# Editing an antibody against Bacteroides caccae serine acetyltransferase

The surface that this antibody Fv covered on serine acetyltransferase from Bacteroides caccae was made mostly of loops, with a few short stretches of strand. It offered small hydrophobic side chains, exposed backbone and scattered charges.

Target sequence: MPLNTSIGEGLYLGHHGPVVINQGAVIGANCNIAQNVTIGMENRGLRKGCPAIGDKVLIGAGAVVVGKVSIGDDVMIAPNAFVNCNVPSHTVVFGNPCILKHRDHATEGYIK

Starting design: VH: QVQLLESGAVLARPGTSVKISCKASGFSFNNHNMHWVKQRPGQGLEWIGGNDAHLKKIMYDPKFQGRVTITADTSTSTVFMELSSLRSEDTAVYYCARLSPTSSSYWGQGTLVTVSS VL: DIQMTQSPSSLSASVGDRVTITCKASQDIDNELSWYQQKPEKAPKSLIYYASHLADGVPSRFSGSGSGTDYTLTISSLQPEDFATYYCLQLYSYPWTFGGGTKVEIK

In silico complex, binder last:
Amino acid sequence: MPLNTSIGEGLYLGHHGPVVINQGAVIGANCNIAQNVTIGMENRGLRKGCPAIGDKVLIGAGAVVVGKVSIGDDVMIAPNAFVNCNVPSHTVVFGNPCILKHRDHATEGYIK
Amino acid sequence: QVQLLESGAVLARPGTSVKISCKASGFSFNNHNMHWVKQRPGQGLEWIGGNDAHLKKIMYDPKFQGRVTITADTSTSTVFMELSSLRSEDTAVYYCARLSPTSSSYWGQGTLVTVSS
Amino acid sequence: DIQMTQSPSSLSASVGDRVTITCKASQDIDNELSWYQQKPEKAPKSLIYYASHLADGVPSRFSGSGSGTDYTLTISSLQPEDFATYYCLQLYSYPWTFGGGTKVEIK
Repeated sequence: MPLNTSIGEGLYLGHHGPVVINQGAVIGANCNIAQNVTIGMENRGLRKGCPAIGDKVLIGAGAVVVGKVSIGDDVMIAPNAFVNCNVPSHTVVFGNPCILKHRDHATEGYIK
Repeated sequence: QVQLLESGAVLARPGTSVKISCKASGFSFNNHNMHWVKQRPGQGLEWIGGNDAHLKKIMYDPKFQGRVTITADTSTSTVFMELSSLRSEDTAVYYCARLSPTSSSYWGQGTLVTVSS
Repeated sequence: DIQMTQSPSSLSASVGDRVTITCKASQDIDNELSWYQQKPEKAPKSLIYYASHLADGVPSRFSGSGSGTDYTLTISSLQPEDFATYYCLQLYSYPWTFGGGTKVEIK
């Protein structure tokens, strides 16, 4: 199985898995993170900082979540989405730039 | 079920310190999004401080900087607030809360601190 | 610091009335605003987060709207259990600041 790694500043890079998560990120309970996901920090601008991710969040394969963004609970981040914006609870996020759509029970069937 | 349970009411003398606690259950406790809010009798709500999950740093309202210390024990899922050099205007209910701009909030029942002269 | 000007400070209304409460921020807060309901001797209860999103378990008669600096909480048909004090909170910039509150009383 090929390792998917990203190169981030100052942090041990994901030699042991297909997911790279900056040490400054916060991830809540009952999250499901697919392969080739990057959760990274931003070093400048209004989004300087690391992501804060709530509970029951699915992050699809190849998605990127970066910077000072607050991701709520019950959020589905579609494969290959680029997320650099706040995402309220009960949302499906897709695309680059990302597009948000409200969805009650957004993670049903993927997260219990 | 998200629940926040605060420690019991405190009666204290001016000039002393108080440390109150808030035990969390029903969500991932990584000390993120936990904040303290003050309400004096008959008054509105006032943010004291809390954990900035994006920077992993405790932030304080300058009005309380130097007198308040917020800490956490992740092994017990408990957040603490210590307020020193107590004054009569510190008589208030102190709430712990999980606050985030993108999700519902959850609040403890409040801890009454009474500072009597 | 971001100042939150909440108005009115109090209002009297009858069951069934449409009630509108506003909060004005001293600068753009990018929808990072929440609304809370508080009854006497009770903890605040979440009503609205992210300006317009209904908190879990909150009746649909509550709604939030607005953007930038101007935000509104609306109760479409006031019920007996809605007589309470309402607060907004901006979560955009530290220190986080509440509005002064709006007491909704029975007429």

Residues are numbered sequentially along each chain, not by an antibody convention. Binder residues are marked heavy-chain or light-chain, and all others belong to the target. Every structure and outcome here came from computation, not from experiment.

At the start, heavy-chain CDR-H1 and CDR-H2 lay over Val26 and its surroundings, CDR-H3 reached between Ser70 and Ser89, and the light chain covered Asn86 to His90 and Arg47. Each candidate was built on the best design so far, called the parent, and compared with it.

Candidate 1. Light-chain Y49N replaced a framework tyrosine that rested against Ser89. Predicted affinity was about the same, and the starting design remained the parent. The asparagine only grazed Pro88, suggesting that the ring had contributed little.

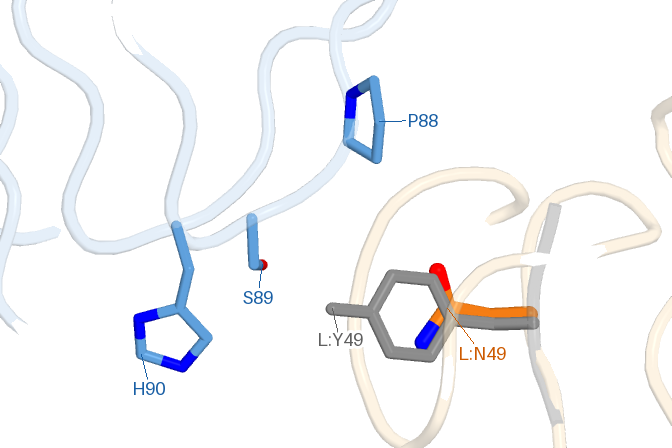
Light-chain Y49N near Pro88, Ser89 and His90, with the old side chain gray, the new one orange and target residues blue. Throughout, dashed lines are the polar contacts of just the one model drawn; only those that persist from model to model count as bonds in the text.

Candidate 2. Heavy-chain S28F, N30R and A53F came with light-chain D56G. The serine had lain against Gly28 and Ala29, the asparagine and alanine had brushed Val26, and the aspartate had hydrogen-bonded to His90. This was a far poorer predicted binder, with no reliable placement on the target. Three larger side chains may have crowded the surface around Val26, though no single edit could be blamed.

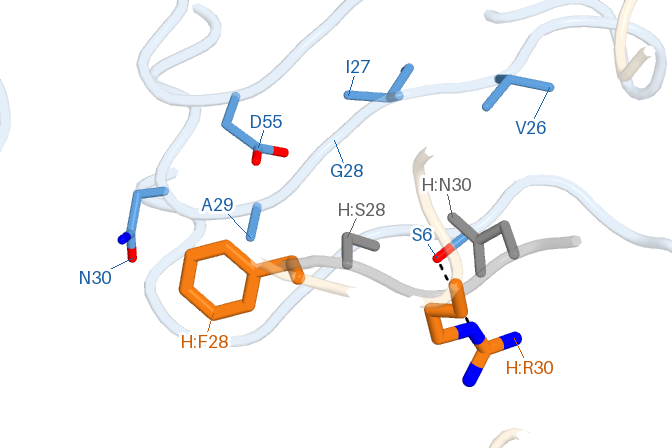
Heavy-chain S28F and N30R near Val26, Gly28, Ala29 and Asp55.

Candidate 3. Heavy-chain F27D exchanged a CDR-H1 phenylalanine that just reached Asp55. The edit was computed to be neutral and was not kept. The aspartate found no lasting partner, although heavy-chain Ser28 and His32 gained hydrogen bonds to Asp55 and Ser6, respectively. The edited position appeared peripheral.

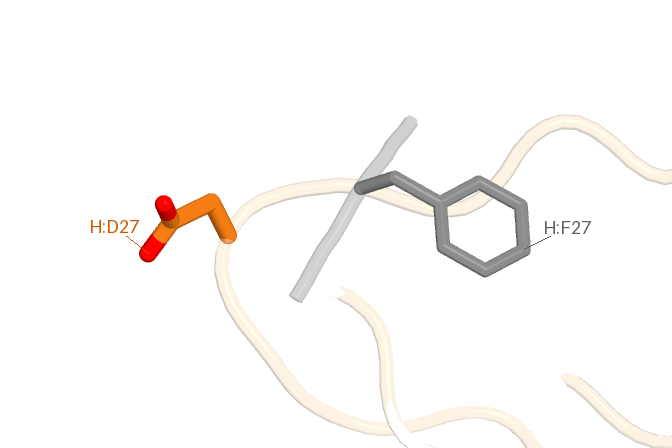
Heavy-chain F27D, with the old binder laid onto the new pose and no target residue close enough to draw.

Candidate 4. Heavy-chain K56R and T102V were combined with light-chain Y92F. The lysine had hydrogen-bonded to the Gln23 backbone and touched Gly24 and Val26. The threonine had sat among Ser70, Asn86, Val87 and Pro88, bonding to the Ser70 backbone, while the tyrosine skimmed Lys68. Predicted affinity was higher, and this became the parent. The arginine bonded to the backbones of both Asn4 and Gln23, as its branched tip allows. The valine gave up the Ser70 bond but nestled against Ser70, Gly72, Val87 and Pro88, retaining the main-chain bonds to Ser89. The phenylalanine made no steady contact. Either heavy-chain edit could plausibly have helped, but neither was tested alone.

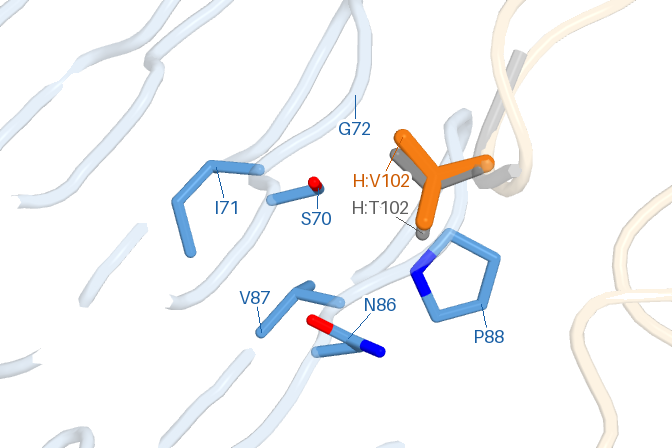
Heavy-chain T102V among Ser70, Gly72, Val87 and Pro88.

Candidate 5. The edits were heavy-chain F27Y and R56G and light-chain Y50D. The phenylalanine had no steady contact, the arginine held the Asn4 and Gln23 backbones, and the tyrosine covered Asn86 and Pro88. The modelled interface deteriorated sharply, and the antibody's position became uncertain. Stripping contacts from both chains at once may have been too much.

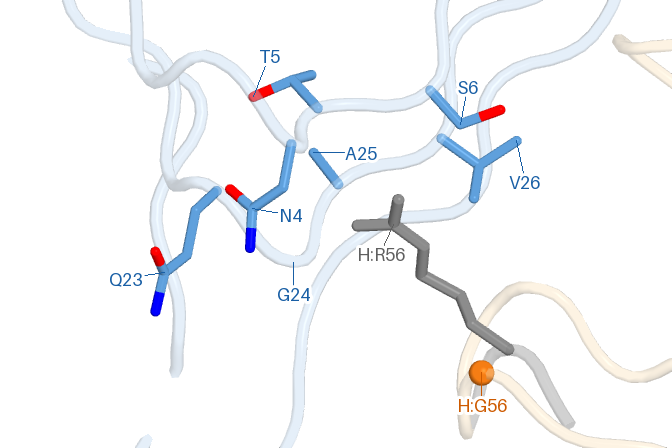
Heavy-chain R56G near Asn4, Gln23 and Val26, with the variant laid onto the earlier design's pose.

Candidate 6. Light-chain Y49K put a positive charge in place of the tyrosine beside Ser89. It was predicted to destabilize the complex. The lysine made only glancing contact with Ser89 and His90. Since asparagine had been tolerated, losing the ring was an unlikely explanation; a charge left without a partner may have been the cost.

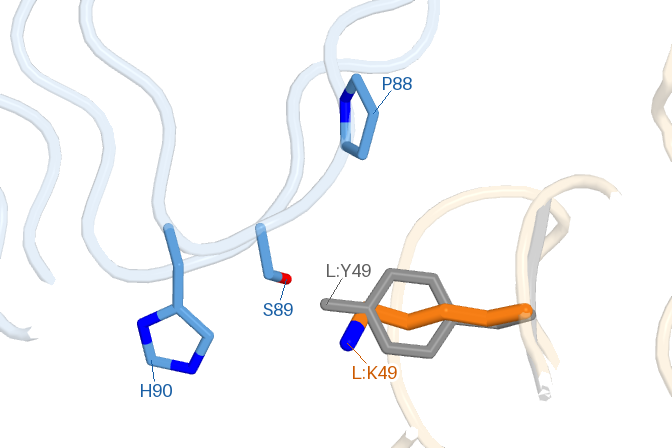
Light-chain Y49K beside Pro88, Ser89 and His90.

Candidate 7. Light-chain D30E, Y49H and Y50D altered an aspartate salt-bridged to Arg47 and the two tyrosines lying along Asn86, Pro88 and Ser89. Predicted affinity hardly moved, so the parent stayed. All three new residues touched the target only lightly, but light-chain Glu32 took up a salt bridge with Arg47 and heavy-chain Val102 reached Asn86, perhaps compensating. The result also suggested that Y50D alone did not account for candidate 5.

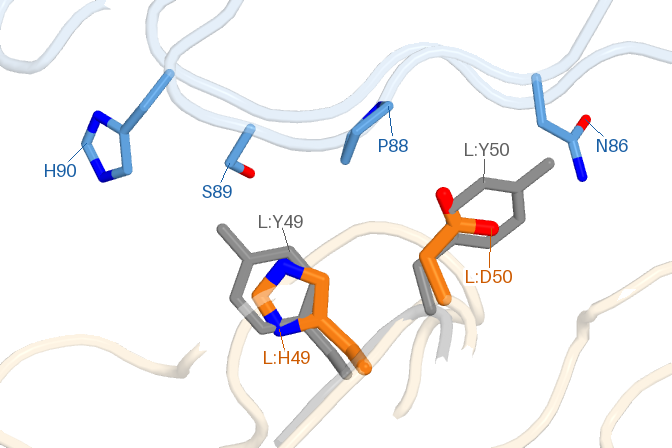
Light-chain Y49H and Y50D near Asn86, Pro88 and Ser89.

Candidate 8. Heavy-chain H32R replaced a CDR-H1 histidine that, in the parent, touched Val26 and hydrogen-bonded to Ser6. The result was a better predicted binder, and the edit was carried forward. Arginine kept the Val26 contact and bonded to the Ile53 backbone, probably because its long side chain could cross a hydrophobic residue and still deliver a hydrogen-bond donor. Elsewhere, heavy-chain His54 traded its bonds to Cys50 and Ser70 for one to the Val69 backbone, and light-chain Tyr49 bonded to the Ser89 backbone.

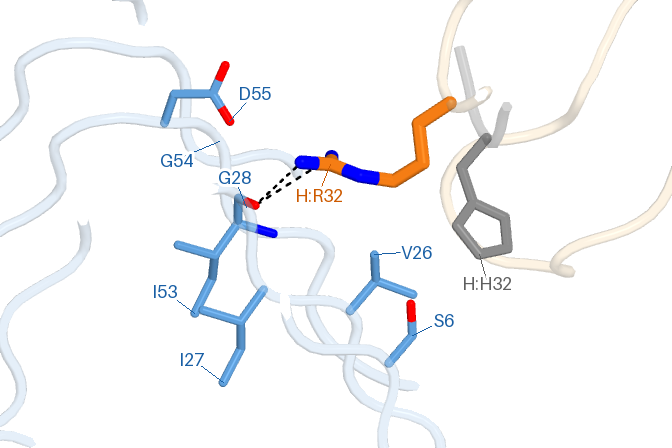
Heavy-chain H32R near Ser6, Val26 and Ile53.

Candidate 9. Light-chain P95L changed a CDR-L3 proline that had no regular contact with the target. The modelled interface was no better or worse, and the edit was dropped. The leucine also stayed clear of the target. Light-chain Glu32 paired with Arg47 and light-chain Phe92 met Leu46, without evident benefit.

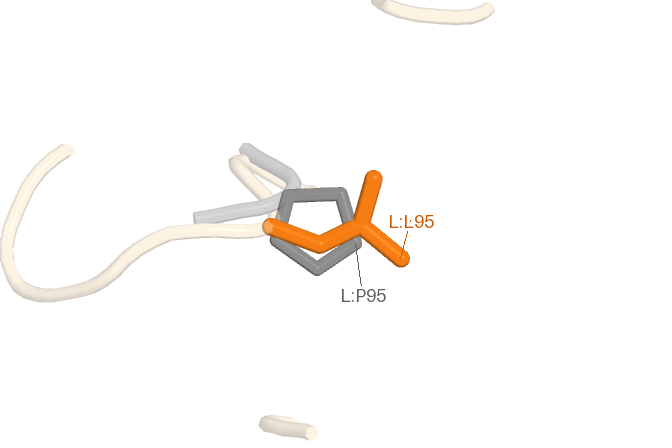
Light-chain P95L, with no target residue near enough to draw.

Candidate 10. Heavy-chain R32W swapped the arginine spanning Val26 and the Ile53 backbone for tryptophan. This was computed to be unfavorable. The tryptophan held neither contact, and new contacts from heavy-chain Ser28 did not make up the difference. A broad, rigid ring apparently could not follow the arginine's path.

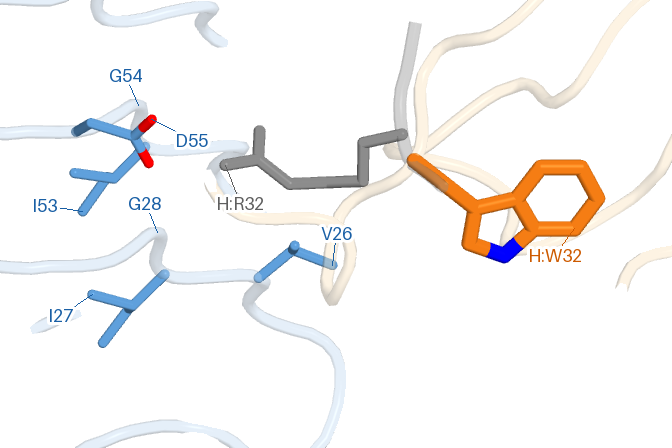
Heavy-chain R32W near Val26 and Ile53.

Candidate 11. Heavy-chain R56G, P101A and V102Y were joined by light-chain Y49L. The arginine had engaged Asn4, Ser6, Gln23 and Val26, the proline had grazed Ser70, the valine had sat between Ser70 and Pro88, and the tyrosine had met Pro88 and Ser89. Predicted affinity was much lower, and no dependable pose emerged. A tyrosine may have been too large for the valine's niche, with the missing arginine adding to the loss.

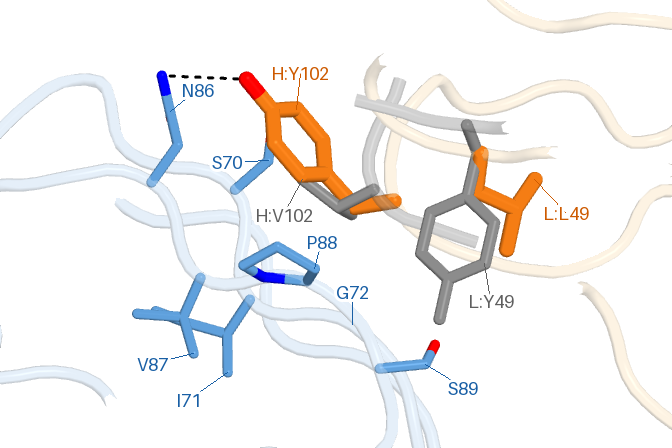
Heavy-chain V102Y and light-chain Y49L near Ser70, Val87, Pro88 and Ser89.

Candidate 12. Three heavy-chain edits came together: H54N, V102T and S103T. The histidine had lain against Pro51, Ala52, Lys68 and Ser70 and bonded to the Val69 backbone. The valine had occupied its niche by Val87, and the serine had brushed Asp73 and Ser89. The set was predicted to destabilize the complex severely. Asparagine bonded to the Cys50 and Val69 backbones but retained only Lys68 of the ring's packing partners. Heavy-chain Thr102 bonded to Ser70, and heavy-chain Thr103 stayed marginal. The added hydrogen bonds may have been poor payment for lost packing.

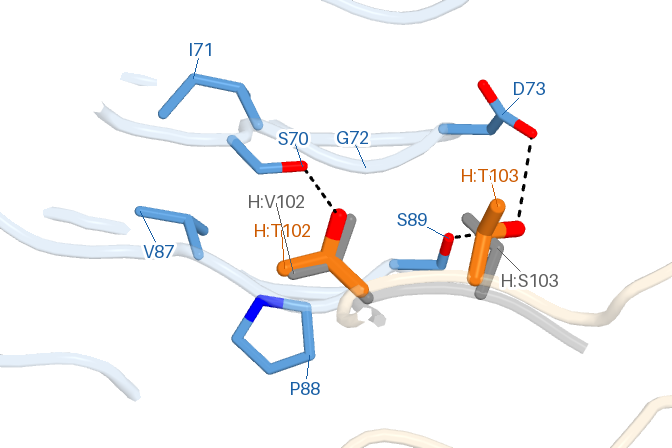
Heavy-chain V102T and S103T near Ser70, Asp73 and Ser89.

Candidate 13. Heavy-chain R56F replaced the arginine that bonded to the Asn4 and Gln23 backbones and leaned on Ser6 and Val26. It was a poorer predicted binder. Phenylalanine preserved the contacts with Ser6 and Val26 but could offer neither hydrogen bond, which pointed to the value of the arginine's polar tip.

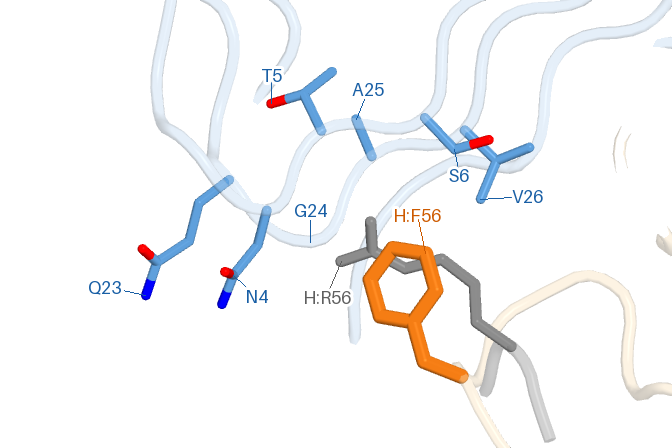
Heavy-chain R56F near Asn4, Ser6, Gln23 and Val26.

Candidate 14. Heavy-chain H54Q, R56H and R98K accompanied light-chain Y50L. The histidine had covered the patch around Ala52 and Lys68, the first arginine had held Asn4 and Gln23, the second had paired with Asp73, and the tyrosine had rested on Asn86 and Pro88. The modelled interface deteriorated. Glutamine kept the Val69 bond with less packing, and leucine preserved the tyrosine's contacts. Neither arginine's replacement kept its polar interactions, possibly for lack of reach.

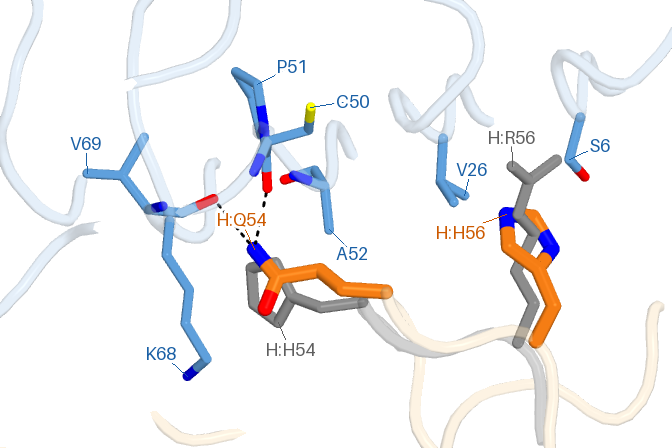
Heavy-chain H54Q and R56H near Val26, Ala52, Lys68 and Val69.

Candidate 15. Heavy-chain R32L was made with light-chain D30Q, Y50W and D56G. The arginine had contacted Val26 and Ile53, the aspartates had engaged Arg47 and His90, and the tyrosine had covered Asn86 and Pro88. Together they were computed to be strongly unfavorable. Only the tryptophan kept its predecessor's contacts. Losing three separate polar attachments probably mattered, though their shares could not be separated.

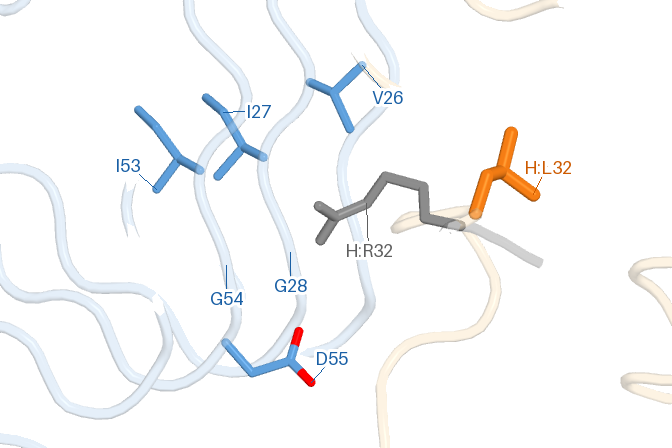
Heavy-chain R32L near Val26 and Ile53.

Candidate 16. The heavy-chain edits S28T, L55Y and R56G changed a serine skimming Ala29, a leucine without steady contact, and the arginine bound to Asn4 and Gln23. Predicted affinity was lower. Threonine settled against Glu9 and Ala29, and tyrosine just reached Lys68, but glycine supplied nothing. As in candidate 13, the missing backbone hydrogen bonds were a likely cause.

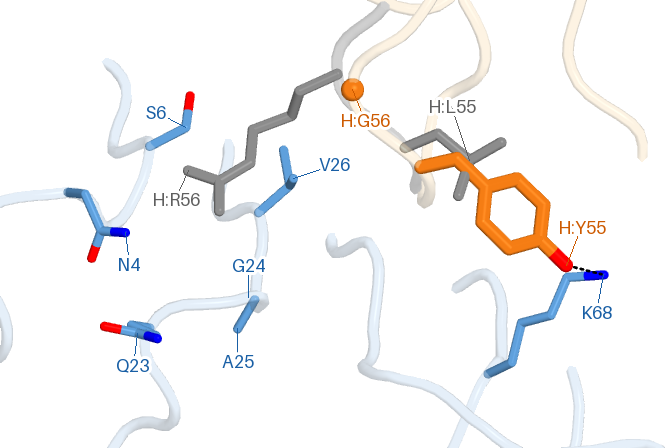
Heavy-chain R56G and L55Y near Asn4, Gln23, Val26 and Lys68.

Candidate 17. Heavy-chain V102S and S103K came with light-chain D56S. The valine had touched Ser70, Gly72, Val87 and Pro88, the serine had lightly met Asp73 and Ser89, and the aspartate had bonded to His90. This made a much poorer predicted binder. Although the lysine formed a salt bridge with Asp73, heavy-chain Ser102 packed against Ser70 alone and the His90 bond disappeared. An underfilled niche may have outweighed the new charge pair.

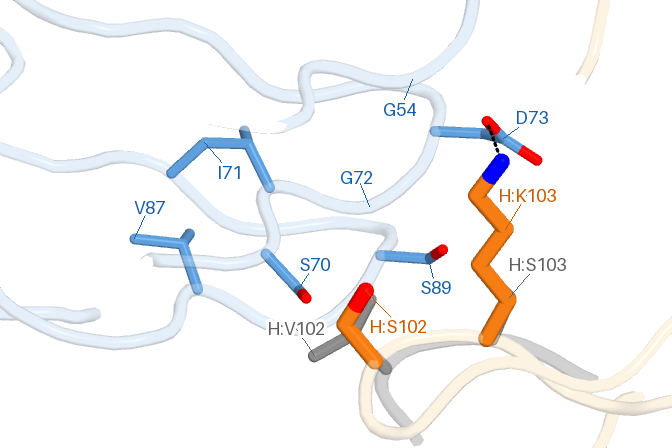
Heavy-chain V102S and S103K near Ser70, Gly72, Asp73 and Val87.

Candidate 18. Heavy-chain N31F, P101N and S104E were combined with light-chain H53R. The asparagine and serine had no steady contacts, the proline had grazed Ser70, and the histidine had rested on Pro88. The modelled interface improved, and all four edits were kept. Light-chain Arg53 lay against Pro88 and His102 and hydrogen-bonded to Thr91 and the Ser89 and His90 backbones, while light-chain Asp56 let go of His90. Heavy-chain Asn101 bonded to Ser70, and the other two new residues made no lasting contact. The arginine's network was the most visible explanation, but it was not tested alone.

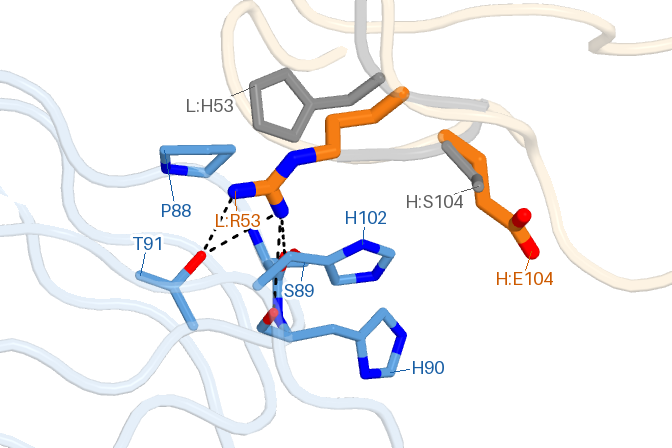
Light-chain H53R and heavy-chain S104E, shown with Pro88, Ser89, His90, Thr91 and His102.

Candidate 18 was the best design overall, a far better predicted binder than the start, with a confidently modelled interface. It carried heavy-chain N31F, H32R, K56R, P101N, T102V and S104E, and light-chain H53R and Y92F.

Final design: VH: QVQLLESGAVLARPGTSVKISCKASGFSFNFRNMHWVKQRPGQGLEWIGGNDAHLRKIMYDPKFQGRVTITADTSTSTVFMELSSLRSEDTAVYYCARLSNVSESYWGQGTLVTVSS VL: DIQMTQSPSSLSASVGDRVTITCKASQDIDNELSWYQQKPEKAPKSLIYYASRLADGVPSRFSGSGSGTDYTLTISSLQPEDFATYYCLQLFSYPWTFGGGTKVEIK

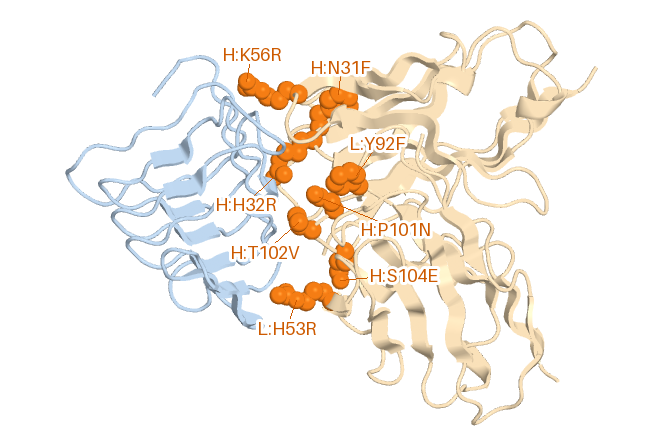
The final complex, with the target pale blue, the binder pale orange and the side chains that differ from the start as orange spheres.

For this target, the predictions favored long hydrogen-bond donors that could lie across the surface and reach exposed backbone. Single edits supported arginine at heavy-chain 32 and 56, on either side of Val26, although the former's bond to Ile53 was absent from the final model. Arginine at light-chain 53 followed the same pattern along Pro88 to Thr91.

On evidence from combined edits, the predictions also favored a compact, branched side chain such as valine at heavy-chain 102, with its main chain bonded to Ser89, and a histidine ring at heavy-chain 54 between Pro51 and Ser70. Heavy-chain Asn101 met Ser70, heavy-chain Arg98 paired with Asp73, and light-chain Asp30 paired with Arg47. Light-chain 49 and 50 were more forgiving, apart from lysine at 49.

The changes to avoid, by these predictions, were aromatic or very short replacements for the arginines at heavy-chain 32 and 56, several bulky additions at once around Val26, and giving up close packing at heavy-chain 54 or 102 in return for an extra polar contact.